The target is a pectinesterase inhibitor domain-containing protein from Solanales.

Target sequence: MALSYKFLLVSLLSISFTLTNVRADLISDVCSKALKPAICLSALRGDSRSKGANLQGLATISIDLSLKNMQSAHDLVNTLLKQATDPKLKTRYSSCLENYNDGIDELRGLPALLKSGDYSGLNIHASAALDDPSTCDDNFSGPPAEAPQLKAASDKVQGLIGIILVISNLLK

Starting minibinder: NAEELRERILEVLRDIYAKRGSFDNVTLEVIREKLAERGVDASGFTPQEFSKIVKQALHLFYEELKAAS

Predicted starting complex, target first:
Amino acid sequence: MALSYKFLLVSLLSISFTLTNVRADLISDVCSKALKPAICLSALRGDSRSKGANLQGLATISIDLSLKNMQSAHDLVNTLLKQATDPKLKTRYSSCLENYNDGIDELRGLPALLKSGDYSGLNIHASAALDDPSTCDDNFSGPPAEAPQLKAASDKVQGLIGIILVISNLLK
Amino acid sequence: NAEELRERILEVLRDIYAKRGSFDNVTLEVIREKLAERGVDASGFTPQEFSKIVKQALHLFYEELKAAS
């Protein structure tokens, strides 16, 4: 009787551990294919909506996080532009502001593509959005340097969009 | 010229999609590498100009894909 109860507890813990690992494997499977796996893991495992989510749910979360972080990076660029006195910095941050505006517009179109099941369209338009923070960074191919906080925001946004790219391919 | 570059990028996109079925790890750097392998010189274009041409090629490719379905 007591031994049977201990076997039941161990068996229930083993079953729970196995089921938990299967669910965590979806996020791990997605993130192992992502452009920036560490950013992917931090973002999806750190969002309570990801618990029990399927691929569609993870895509919805990834689009939302990408849009929020693209907007945050845009606002940072706007601040940096207003603070800049060097003409080269003003030109570079002005170009970056255009990139982040275009990226916001691209990301705003993604929820409709996901909802309609246009996963090739989702992939292609997310690829277009990915190019915007990267293009901003490329403007800084020499002094004066990009602000480190903008580079970090760019890396995060690119990592988040990379999740959308992976999931759109898995949903096809 | 921009038209010629756009066509070369579209060829690159078609080749990548034919082999992979998606663009899940296709960055601007990858596109530049594929263009260089084809002997295509993009050095006369700023990052902003290059990105714009890439987006135009992505749009054209998406339209091709939709027309084929």

All structures and binding effects here are computed predictions, not measurements.

### Mutant 1

Q: How does the starting binder, our first incumbent, fare with isoleucine in place of Phe23 and phenylalanine in place of Leu28?

A: The pair is predicted to be very harmful. Loop residue 23 keeps target Ile124 but loses Ser127 and a backbone hydrogen bond to Asn123. The new ring in helix 2 reaches target Ser127 and Ala128, but the binder shifts and its Tyr17 and Gly21 lose their hydrogen bonds.

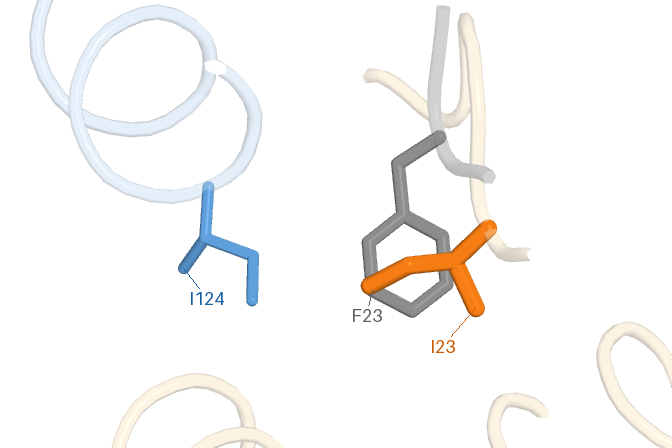
Isoleucine in place of Phe23 near target Ile124, with the old binder overlaid on the new pose (old side chain gray, new orange, target blue). These views use one predicted model apiece and draw its polar contacts as dashes; the text goes by what most predictions agree on, which may be fewer bonds.

### Mutant 2

Q: What about arginine in place of Tyr17 and isoleucine in place of Pro47?

A: This is predicted to be damaging. In helix 1, tyrosine hydrogen-bonds to target Ser120 and Lys172, whereas arginine brings a positive charge near that lysine. Lost bonds and repulsion may outweigh isoleucine's added contact with target Thr135.

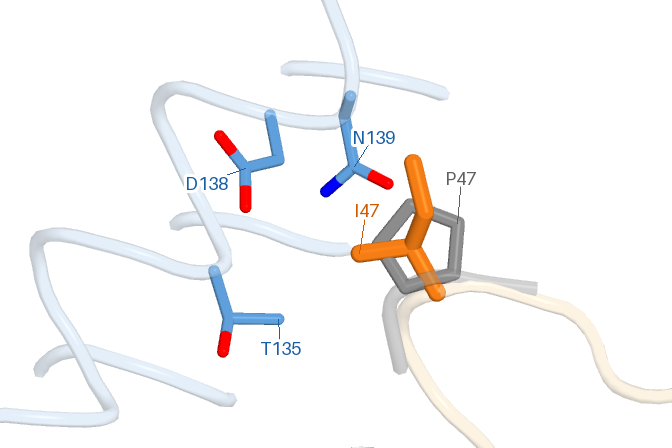
Isoleucine in place of Pro47, with target Thr135, Asp138 and Asn139.

### Mutant 3

Q: What follows from tyrosine in place of both Gly21 and Leu28?

A: A harmful effect is predicted. Binder residue 21 keeps its backbone bond to target Lys172, while residue 28 trades target Asp131 for Ser134 and a hydrogen bond to Asp138. The cost may lie at binder Tyr17, which loses its hydrogen bonds.

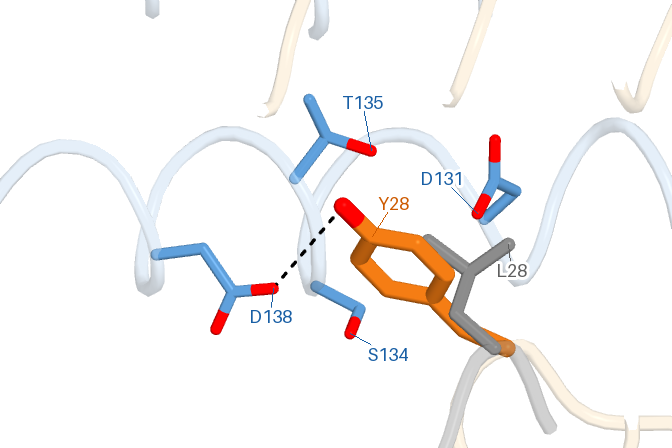
Tyrosine in place of Leu28, with target Asp131, Ser134 and Asp138.

### Mutant 4

Q: And if tyrosine in place of Leu28 comes with glutamate in place of Gly21?

A: This too is predicted to be harmful. The tyrosine now retains target Asp131, but glutamate finds no lasting partner, and the binder's loop loses backbone bonds to target Lys172 and Asn123. Neither mutant tests the tyrosine alone.

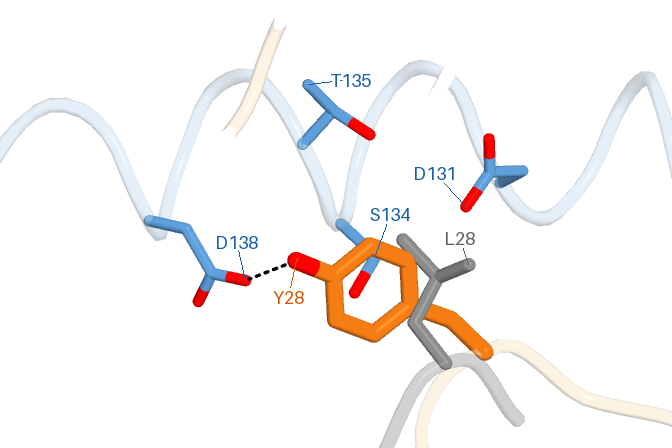
Target Asp131, Ser134 and Asp138 around tyrosine in place of Leu28.

### Mutant 5

Q: What happens with threonine in place of Phe23 and leucine in place of Gln48?

A: The combination is predicted to be severely damaging, and the binder cannot be placed reliably. Threonine may be too small and polar to cover target Ile124, and leucine cannot reproduce glutamine's hydrogen bond to target Asn99.

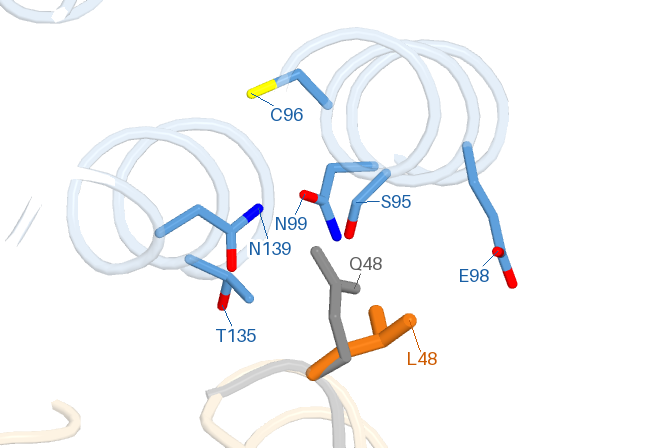
Leucine in place of Gln48, with target Ser95, Glu98 and Asn99.

### Mutant 6

Q: What does leucine in place of Phe23 do alone?

A: It is predicted to be advantageous, and this mutant becomes the incumbent. Leucine gives up target Ser127 but preserves the hydrophobic contact with Ile124 and the backbone bond to Asn123. The benefit may be indirect: binder Asn25 and Thr27 reach target Lys33 and Leu35, and binder Lys55 gains a salt bridge to target Glu106.

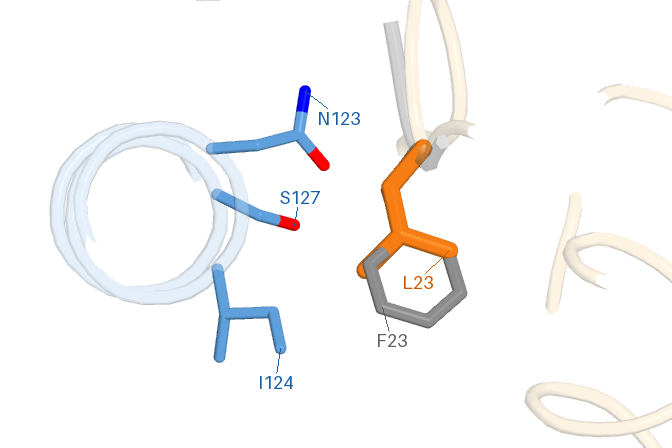
Leucine in place of Phe23, with target Asn123, Ile124 and Ser127.

### Mutant 7

Q: How do tryptophan in place of Tyr17 and glycine in place of Ser51 fare?

A: Together they are predicted to be helpful, and both carry forward. Tryptophan exchanges tyrosine's hydrogen bonds for packing against target Ser120 and Ile124, while glycine, in helix 3, drops serine's bond to target Thr135. Covering the hydrophobic Ile124 is a plausible gain, though neither replacement is isolated.

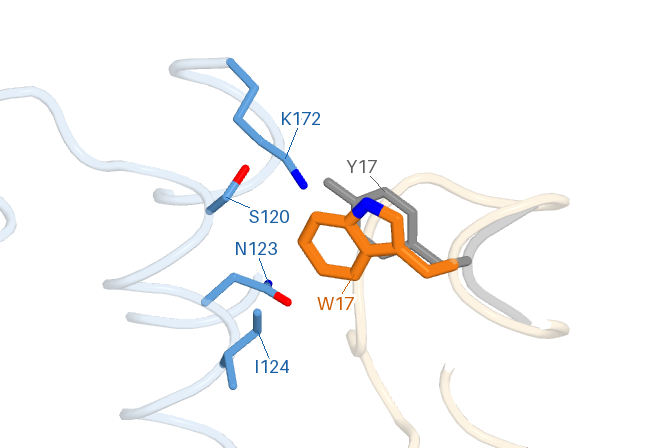
Tryptophan in place of Tyr17, with target Ser120, Ile124 and Lys172.

### Mutant 8

Q: What about tyrosine in place of Pro47 and asparagine in place of Gln48?

A: They are predicted to be very harmful, leaving no dependable binding arrangement. In the incumbent's helix 3, proline rests on target Asp138 and glutamine hydrogen-bonds to target Glu98, Asn99 and Asn139. The shorter asparagine may not reach, or tyrosine may crowd the site.

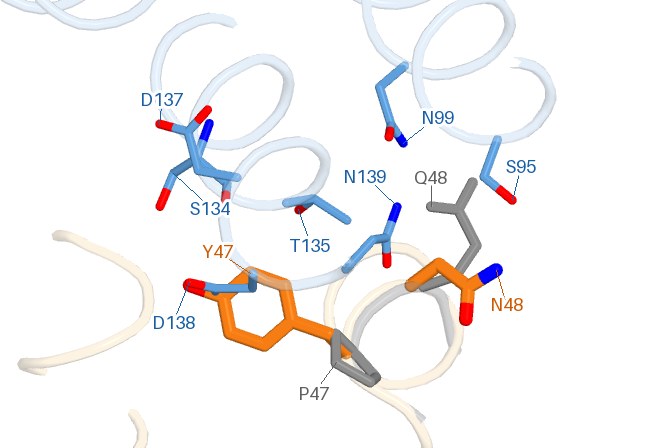
Tyrosine in place of Pro47 and asparagine in place of Gln48, overlaid on the earlier pose near target Asn99, Asp138 and Asn139.

### Mutant 9

Q: What is the effect of isoleucine in place of Tyr62?

A: The replacement is predicted to be damaging. This helix 3 position still meets target Ile124 and His125, but no longer Gly121 or Asp118. Isoleucine lacks the ring's reach and the hydroxyl for bonding to that aspartate, which probably explains the decline.

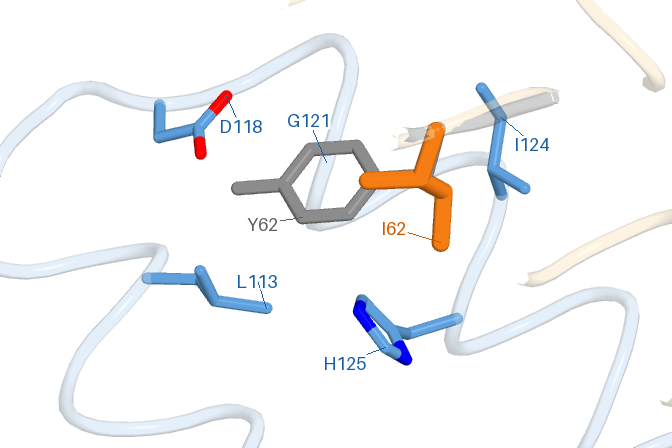
Isoleucine in place of Tyr62, with target Asp118, Gly121, Ile124 and His125.

### Mutant 10

Q: How does arginine in place of Leu28 compare with the incumbent?

A: It is predicted to be severely harmful. Arginine keeps leucine's contacts with target Asp131, Ser134 and Thr135, adding salt bridges to Asp131 and Asp138 and a hydrogen bond to Thr135. These contacts do not explain the result, though stripping water from charged groups may be costly.

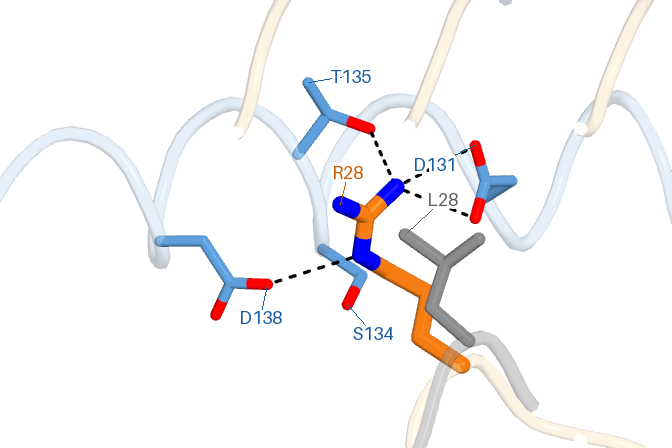
Arginine in place of Leu28, with target Asp131, Thr135 and Asp138.

### Mutant 11

Q: What comes of aspartate in place of Trp17 and tyrosine in place of Val54?

A: A very damaging effect is predicted. Tyrosine settles against target Asp131, but the small, charged aspartate leaves target Ser120 and Ile124. The binder's loop also loses backbone bonds to target Asn123 and Lys172, suggesting wider loosening.

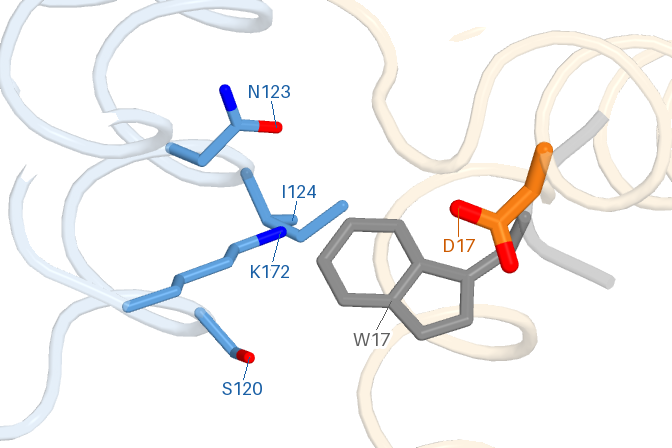
Aspartate in place of Trp17, with target Ser120, Asn123 and Ile124.

### Mutant 12

Q: What about lysine in place of Asp24 and asparagine in place of Gly51?

A: The pair is predicted to be highly damaging. Loop residue 24 abandons target Asn123 and Leu165 for Val166. Asparagine bonds to target Asp132, but binder Trp17, Leu23 and Leu28 each lose some packing, perhaps because the larger replacements prevent a close fit.

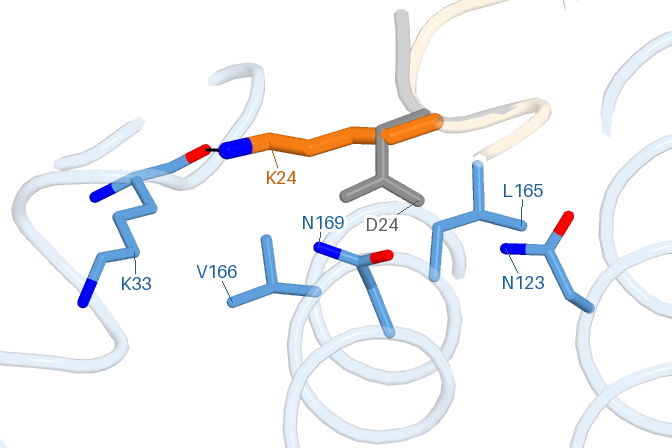
Lysine in place of Asp24, with target Asn123, Leu165 and Val166.

### Mutant 13

Q: What does leucine in place of Thr27 do?

A: It is predicted to be harmless but no real improvement, so the incumbent stays. Either side chain only grazes target Leu130 and Asp131, suggesting that this loop position contributes little.

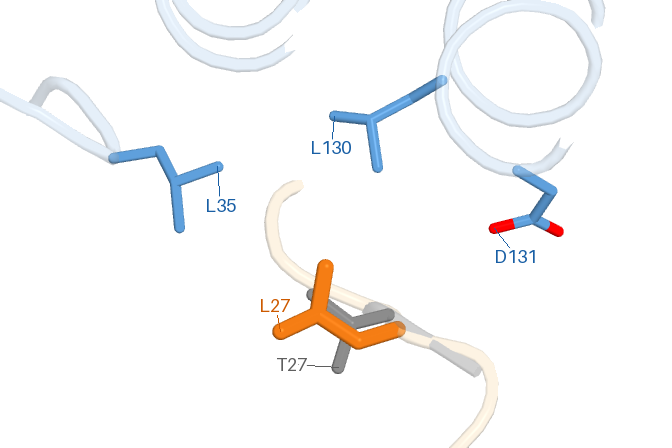
Leucine in place of Thr27, with target Leu35, Leu130 and Asp131.

### Mutant 14

Q: How do asparagine in place of Leu28 and lysine in place of Gln48 fare?

A: This mutant is predicted to be very harmful. Asparagine swaps leucine's packing for hydrogen bonds to target Asp131 and Thr135. Lysine forms a salt bridge with target Glu98 but forfeits glutamine's bonds to Asn99 and Asn139. Either exchange could be responsible.

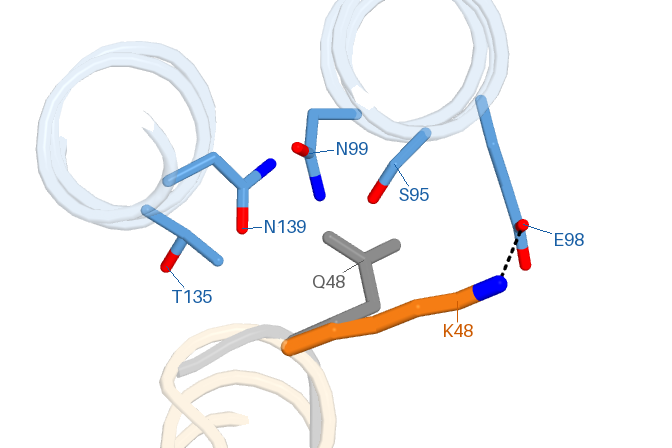
Lysine in place of Gln48, with target Glu98, Asn99 and Asn139.

### Mutant 15

Q: What happens with phenylalanine in place of Leu23 and valine in place of Asp24?

A: The two are predicted to be advantageous, giving a new incumbent. Phenylalanine matches leucine's contacts. Valine loses aspartate's bond to target Asn123 but lies against Leu165, Val166 and Asn169. That largely hydrophobic patch plausibly suits valine, although it is never tested alone.

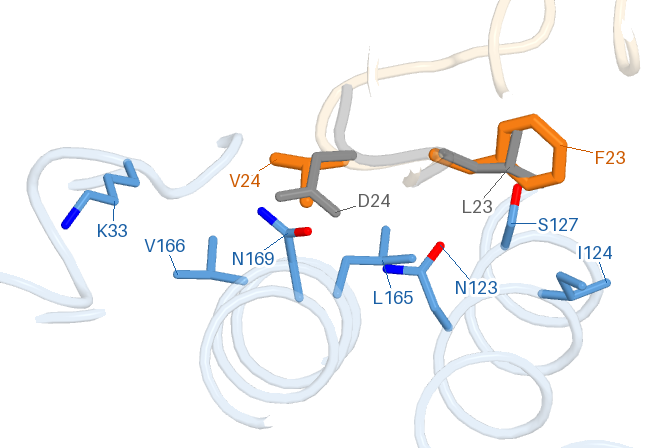
Phenylalanine in place of Leu23 and valine in place of Asp24, with target Ile124, Leu165, Val166 and Asn169.

### What the predictions favor

Mutant 15 is the best design overall: NAEELRERILEVLRDIWAKRGSFVNVTLEVIREKLAERGVDASGFTPQEFGKIVKQALHLFYEELKAAS

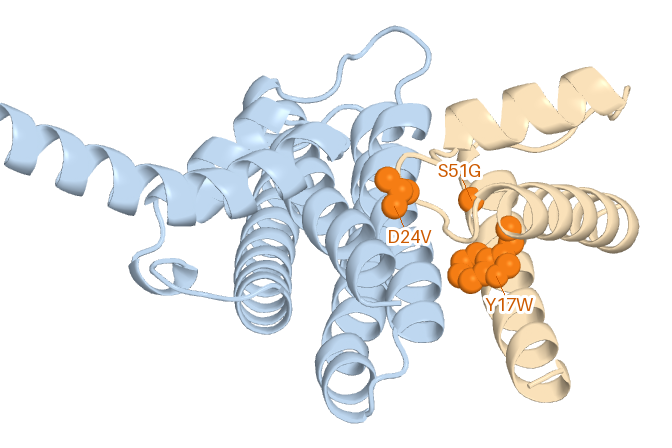
The final complex, with the target pale blue, the binder pale orange and side chains that differ from the start as orange spheres.

With Trp17, Val24 and Gly51, this binder is predicted to be far better than the start.

The predictions favor surrounding target Ile124 with large nonpolar groups: binder Trp17, phenylalanine or leucine at 23, Leu58, Phe61 and Tyr62, which also bonds to target Asp118. They favor binder Val24 beside target Leu165 and Val166, and binder Leu28 despite its acidic surroundings. Among polar contacts, they favor binder Gln48 bonding to target Glu98, Asn99 and Asn139. Binder Lys52 and Lys55, never varied, supply modelled salt bridges.

Designs predicted to bind less well carry charge at binder position 17, isoleucine or threonine at 23, isoleucine at 62, or replacements of Gly21, Leu28, Pro47 or Gln48. Most of these come in pairs, so the clearest warnings are against arginine at 28 and isoleucine at 62.